# Designing a minibinder for a DUF1024 family protein

The target was a DUF1024 family protein from Mammaliicoccus sciuri.

Target sequence: MEYEFKDTIVAELTSLGMQYNSNAHYEMADEVEDIYAKAKVFDEIVNLRNNHYFYSKTSSGTPIKVINTKPFGREVNHLINKNGYMEDK

Starting binder sequence: SDEEEMRILKARVQNMHRWARRQHRETGRKVSRVQLDVFLGFANRLVRLLRENGRPDDLRETLRIIRDVEDLHNQ

The two are predicted to dock like this:
């Protein structure tokens, strides 16, 4: 459930940085870590959405899943801010 | 040979050290845990070779670099 390859990719890029005297590979490793950090926040948003479903009825009586958008939106905004992506303008 | 390997590893350890110091100075970014683990793999192999080959001055400097990079991770 973790990102299986993140540590391996970062380790290999860092090793290449050391092997070839290459700051670019260290910078690539940092970028990979940043991307995986954002991916983990997305996974949390998915979990929030899955915990904000409720069932409602159509006119035919068939239940459909709907998102309780107001508390979901508030929790998503909180999550983004909590992870360091604060509003800056 | 051991001599060639020590030369290569010394350059790698010094390169990572310079990068880590520059990044911290310019951006405040820390050495990550994964980056530290890779660095320590190279640095500890260098330490072993320096001990086996009787290089006390280089060993002392390498141990100082290891501590400094660890500090940059823990900042």
């Amino acid at each position: 459930m973790e990102y299986e390859f993140k540590d391996t990719i970062v380790a290999e890029l860092t090793s290449l940085g050391m092997q070839y005297n290459s700051n670019a590979h260290y910078e690539m490793a940092d970028e990979v870590e940043d991307i995986y950090a954002k991916a983990k926040v997305f996974d949390e948003i998915v979990n929030l959405r899955n915990n904000h479903y409720f069932y409602s009825k159509t006119s035919s009586g068939t239940p459909i899943k709907v998102i309780n958008t107001k508390p979901f939106g508030r929790e998503v905004n909180h999550l983004i801010n909590k992870n360091g992506y604060m509003e800056d303008k | 040979s051991d001599e060639e390997e020590m030369r290569i590893l010394k350059a790698r350890v010094q390169n990572m050290h310079r990068w880590a110091r520059r990044q911290h100075r310019e951006t405040g970014r820390k050495v990550s845990r994964v980056q530290l683990d890779v660095f320590l793999g190279f640095a500890n192999r260098l330490v072993r070779l320096l001990r086996e080959n009787g290089r006390p001055d280089d060993l002392r400097e390498t141990l100082r670099i290891i501590r400094d990079v660890e500090d940059l991770h823990n900042q």

None of these binders was made or assayed, and every structure and binding effect described is a computed prediction.

## Step 1. Arg29Leu

Arg29, in the loop between the binder's first two helices, lay against the target's Asp30 and formed a salt bridge with its Asp34. In terms of binding, Arg29Leu presumably made the binder far inferior to the starting design, and it was dropped. The variant could not be placed reliably on the target. The likely cause was that leucine removed a charge pair and left a hydrocarbon facing two carboxylates.

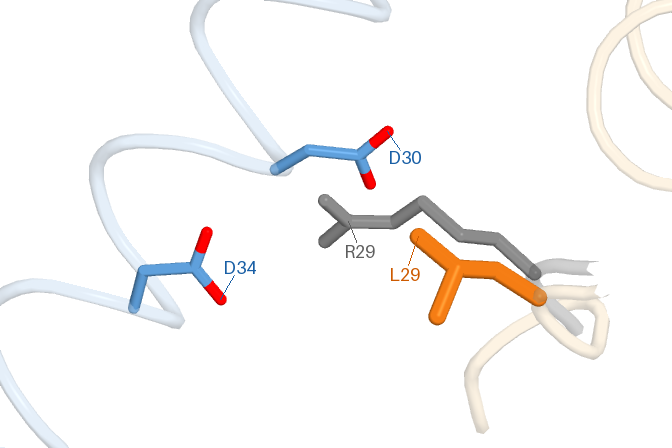
Arg29Leu overlaid on the earlier pose near target Asp30 and Asp34, with the old side chain gray, the new one orange and target residues blue. In every panel, a dashed line is a polar contact in that particular model; the description keeps to bonds found in a majority of the models.

## Step 2. Trp19Met

Trp19, in the binder's first helix, rested on the target's Asn23, Tyr26 and Asp30. With the Trp19Met mutant, predicted binding was greatly diminished, so tryptophan stayed. No dependable model of the complex emerged. Methionine is hydrophobic but narrow and flexible, and probably could not stand in for a flat, rigid ring spanning these residues.

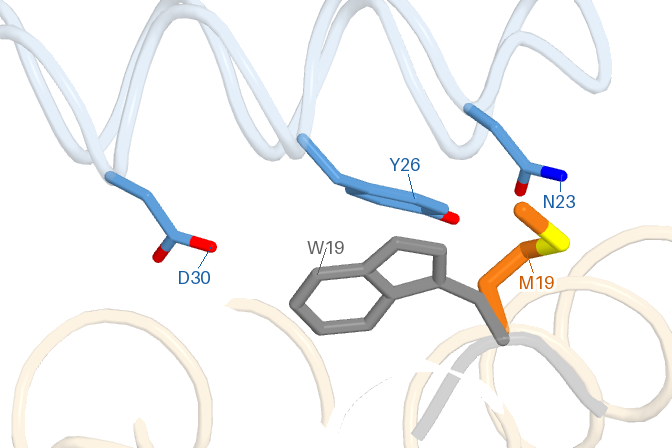
Trp19Met overlaid on the earlier pose, with target Asn23, Tyr26 and Asp30.

## Step 3. Val34Leu

Val34, in the binder's second helix, sat against Asp7, Val10 and Ala11 of a target helix. Carrying Val34Leu, the design was predicted to be a much weaker binder than the best design so far, and was set aside. Its position on the target became uncertain. Leucine reaches farther from the backbone than valine, which may have crowded a closely fitted contact between helices.

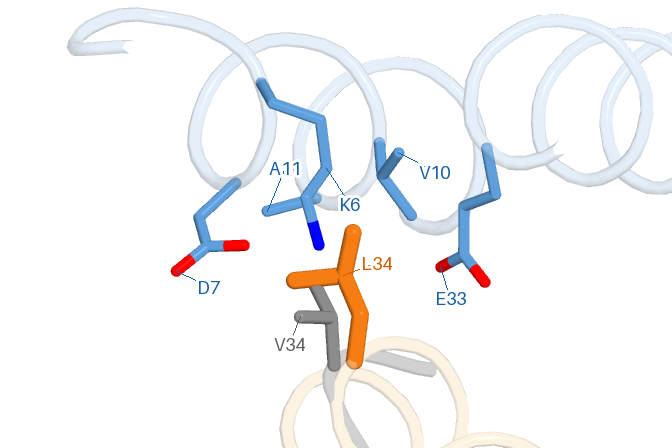
Val34Leu overlaid on the earlier pose, with target residues including Asp7, Val10 and Ala11.

## Step 4. Asn15Leu

Asn15, in the binder's first helix, touched Asn21 in a target loop. The computed verdict on Asn15Leu was a large loss in affinity, and the replacement was rejected. The modelling gave no clear binding arrangement. The two side chains are similar in size, so the loop may have preferred a polar neighbor, although the original contact was too modest to establish this.

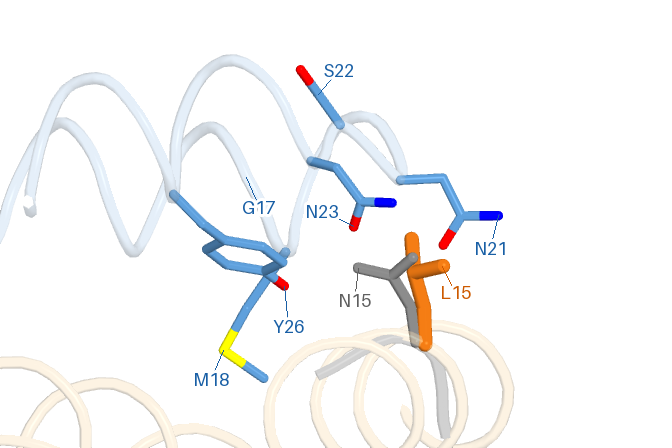
Asn15Leu overlaid on the earlier pose, with target residues including Met18, Asn21 and Tyr26.

## Step 5. Ala11His

The binder's Ala11, in its first helix, only grazed the target's Asn21. For predicted binding, Ala11His was very harmful, and alanine was retained. The variant found no well-defined place on the target. An imidazole ring might have been too bulky for this edge of the interface, but the contacts offered no direct explanation.

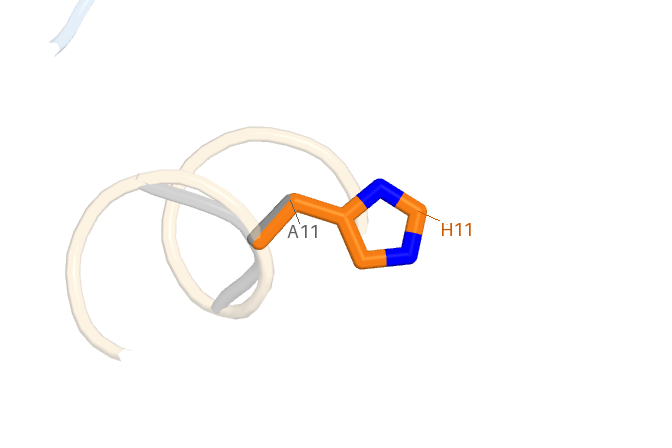
Ala11His overlaid on the earlier pose, with no target residue near enough to draw.

## Step 6. Arg29Ile

This step returned to the binder's loop arginine, which contacted target Asp30 and paired with target Asp34. Arg29Ile was expected to make the binder far inferior to the best design so far, and was discarded. Again no trustworthy complex was obtained. Two differently branched hydrophobic residues had fared alike, suggesting that what both lacked, the charge and reach of arginine, mattered beside this acidic patch.

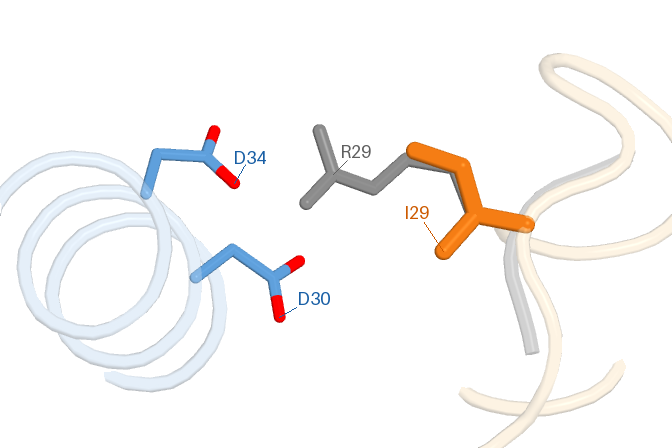
Arg29Ile overlaid on the earlier pose, with target Asp30 and Asp34.

## Step 7. Gln35Asn

Gln35, in the binder's second helix, leaned on the target's Thr14 and made a hydrogen bond to its Asp30. In the Gln35Asn mutant, modelled binding fell sharply, so glutamine remained. How the variant would sit on the target was unresolved. Asparagine keeps the amide but is one methylene shorter, and probably could not both cover the threonine and reach the aspartate.

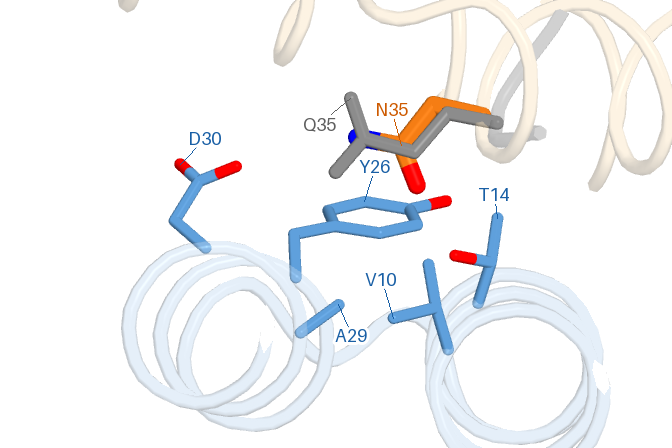
Gln35Asn overlaid on the earlier pose, with target residues including Thr14 and Asp30.

## Step 8. Arg12Phe

Arg12, in the binder's first helix, lay across the target's Met18 and Gln19. Carrying Arg12Phe, the binder was predicted to be much weaker than the best design so far, and the replacement went no further. No convincing bound structure resulted. Although phenylalanine often packs well against methionine, this site may have needed a flexible side chain with a polar tip.

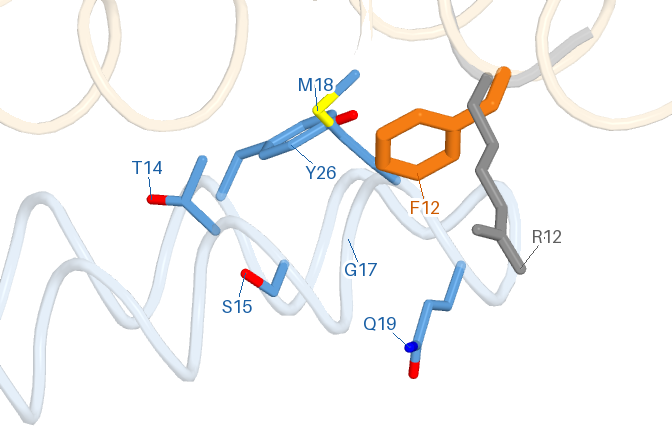
Arg12Phe overlaid on the earlier pose, with target residues including Met18 and Gln19.

## Step 9. Gln35Glu

The binder's Gln35, with its contact to target Thr14 and hydrogen bond to target Asp30, was next replaced by glutamate. The predictions pointed to a severe loss in affinity for Gln35Glu, leaving the starting design as the best so far. The variant had no reliable docking position. Glutamate matches glutamine in length, but exchanges a hydrogen-bond donor for a negative charge, which the aspartate would probably have repelled.

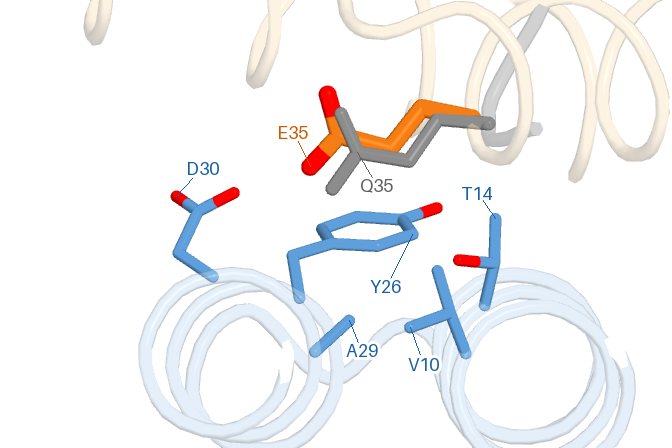
Gln35Glu overlaid on the earlier pose, with target residues including Thr14 and Asp30.

## Step 10. Met16Phe

Met16, in the binder's first helix, nestled against the target's Thr14, Met18 and Tyr26. For predicted binding, Met16Phe was beneficial, and the variant became the best design so far. Phe16 kept the contacts with Met18 and Tyr26 while giving up the one with Thr14. The gain therefore seemed to come from a better fit: a rigid aromatic ring suits both methionine and tyrosine, and has less freedom to lose on binding.

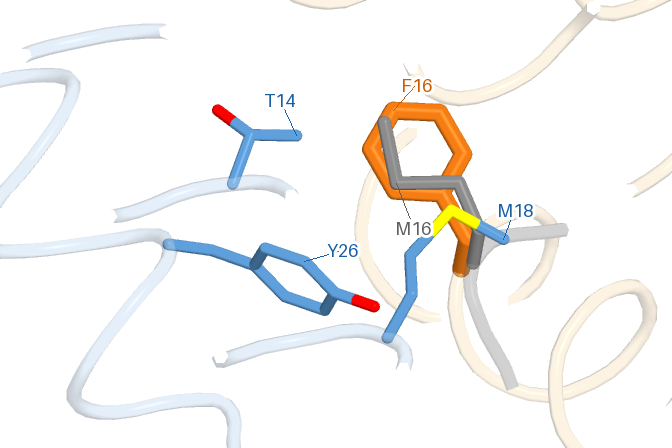
Met16Phe with target Thr14, Met18 and Tyr26.

## Step 11. Trp19Tyr

In the design containing Phe16, tyrosine replaced the binder's Trp19, which had covered target Asn23, Tyr26 and Asp30. In terms of binding, Trp19Tyr presumably made the binder superior to the best design so far, and it was carried forward.

Tyr19 still touched Asn23 and Tyr26, extended to the target's Glu27, and formed a hydrogen bond with Asp30. Nearby, the binder's Asn15 gained a hydrogen bond to target Tyr26. Unlike methionine, tyrosine preserved an aromatic face, and its hydroxyl probably suited the acidic rim of the site.

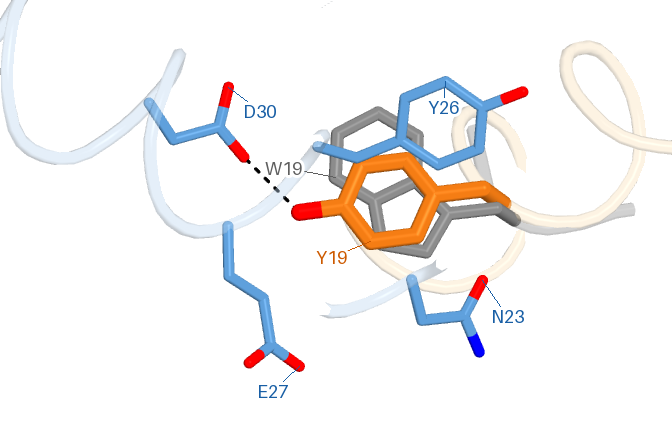
Trp19Tyr with target Asn23, Tyr26, Glu27 and Asp30.

## Step 12. Glu4Leu

Glu4, near the start of the binder's first helix, had no persistent contact with the target. In the Glu4Leu mutant, predicted binding was drastically reduced, and glutamate was kept. The complex could no longer be modelled with confidence. Interface contacts did not explain this result. An effect on the binder itself was possible, since acidic residues often stabilize the amino-terminal end of a helix.

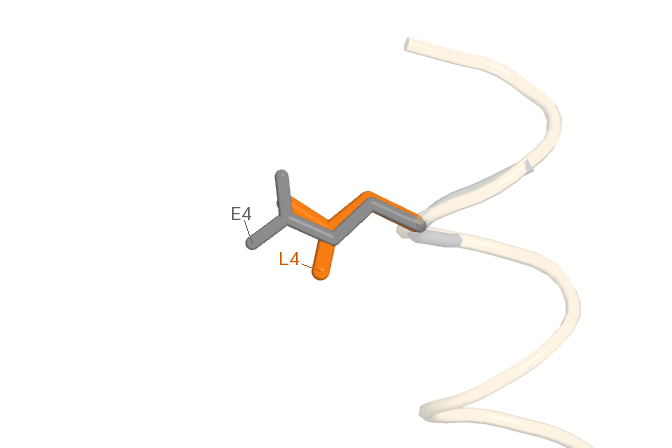
Glu4Leu overlaid on the earlier pose, with no target residue near enough to draw.

## Step 13. Tyr19Val

The binder's Tyr19 contacted target Asn23, Tyr26 and Glu27 and was hydrogen-bonded to target Asp30. Carrying Tyr19Val, the design was expected to bind far more weakly than the best design so far, so tyrosine stayed. No credible binding mode was found. Valine lacks the ring, the reach and the hydroxyl, and is less comfortable in a helix. Together with the methionine result, this suggested that the position needed an aromatic residue.

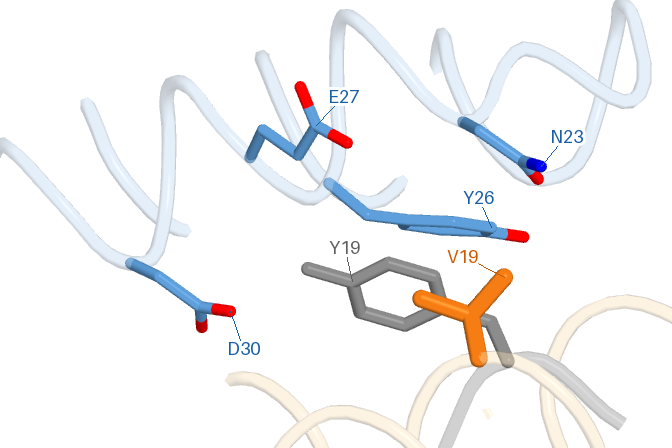
Tyr19Val with target Asn23, Tyr26, Glu27 and Asp30.

## Step 14. Arg12Gln + Gln35Lys

Two binder residues were replaced together: Arg12, which rested on target Met18 and Gln19, and Gln35, which touched target Thr14 and hydrogen-bonded to target Asp30. The computed verdict on Arg12Gln + Gln35Lys was a gain in affinity, and the pair joined Phe16 and Tyr19 in the best design so far.

Gln12 stayed against Met18 and made hydrogen bonds to the target backbone at Met18 and Gln19. Lys35 lay along the target's Val10, Thr14 and Ala29 and formed salt bridges with its Asp30 and Glu33. Elsewhere, the binder's Arg29 gained a salt bridge to target Glu33, while its Asn15 lost the hydrogen bond to target Tyr26.

Both replacements made chemical sense in light of earlier steps. Glutamine offered the flexible, polar side chain that phenylalanine had not, and lysine offered the length missing from asparagine with a charge opposite to that of glutamate. Neither was tried alone, however, so the gain could not be assigned to either.

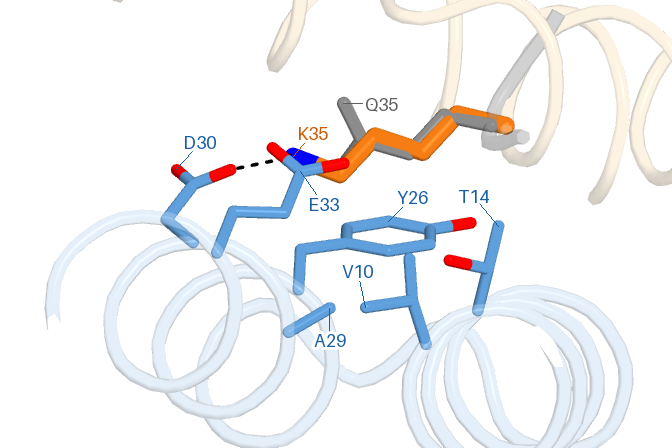
Gln35Lys with target residues including Val10, Thr14, Ala29, Asp30 and Glu33.

## Step 15. Arg67Ala

Arg67, in the binder's third helix, made no lasting contact with the target. For predicted binding, Arg67Ala was essentially inconsequential, and it was not adopted. Alanine likewise stayed clear of the target. This positive charge apparently contributed little, probably because it had no target carboxylate to pair with.

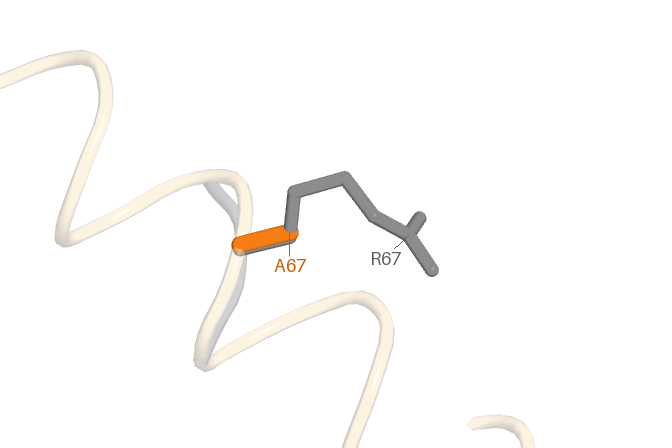
Arg67Ala, with no target residue near enough to draw.

## Step 16. Arg33Gln

The binder's Arg33, in its second helix, adjoined interface residues but did not steadily touch the target. Arg33Gln presumably left binding on par with the best design so far, which remained unchanged. Glutamine made no regular contact either. Being next to the interface in sequence seemed to count for little when the side chain did not engage the target.

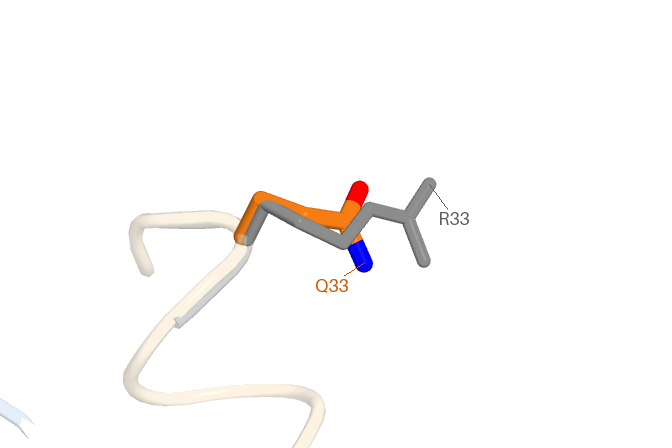
Arg33Gln, with no target residue near enough to draw.

## Step 17. Ala11Gly

Glycine replaced the binder's Ala11, which just brushed target Asn21. In the Ala11Gly mutant, modelled binding was roughly preserved, and the replacement was not carried forward. Gly11 made the same marginal contact. The methyl group thus appeared dispensable, while the earlier histidine result suggested that a larger side chain was poorly tolerated.

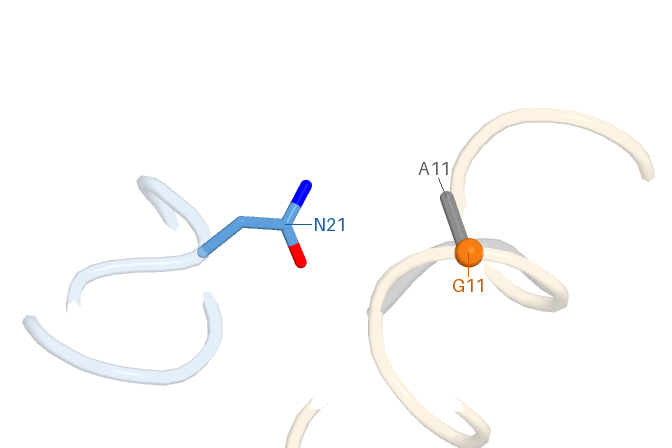
Ala11Gly with target Asn21.

## The final design and what the target wanted

The best design overall was that of step 14, which carried Arg12Gln + Met16Phe + Trp19Tyr + Gln35Lys. It was predicted to bind far better than the starting design, and its interface was modelled with confidence.

Final binder sequence: SDEEEMRILKAQVQNFHRYARRQHRETGRKVSRVKLDVFLGFANRLVRLLRENGRPDDLRETLRIIRDVEDLHNQ

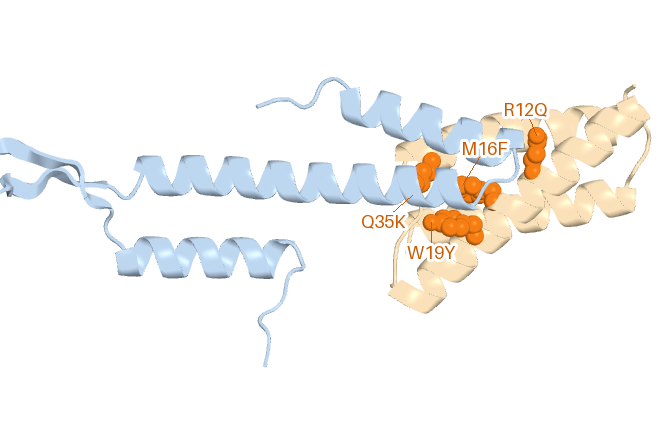
The final complex, with the target pale blue, the binder pale orange and side chains that differ from the start shown as orange spheres.

The predictions favored aromatic packing around the target's Met18 and Tyr26. The binder's Phe16 touched both, and its Phe39 and Phe42 also met Met18. Binder position 19 did best with tyrosine, which combined a ring against Tyr26 with a hydrogen bond to target Asp30; methionine and valine were poor substitutes.

Opposite the target's Asp30, Glu33 and Asp34, the models favored long, positively charged side chains. In the final binder, Arg29 formed salt bridges with all three and Lys35 with the first two, while Ser32 hydrogen-bonded to Glu33. Aliphatic residues at binder position 29, and a shorter or acidic residue at 35, were choices to avoid. The binder's Gln12 supplied hydrogen bonds to the target backbone, although its benefit was seen only together with Lys35.

Elsewhere, the predictions favored compact residues. The binder's Val34 and Val38 fitted along the target helix from Asp7 to Ser15, and leucine at 34 was disfavored. Beside the target's Asn21, binder position 15 preferred asparagine to leucine, and position 11 accepted alanine or glycine but not histidine. Away from the contacts, the binder's Arg33 and Arg67 could each be replaced with little predicted effect, but Glu4Leu showed that even a residue outside the interface could not be assumed free to change.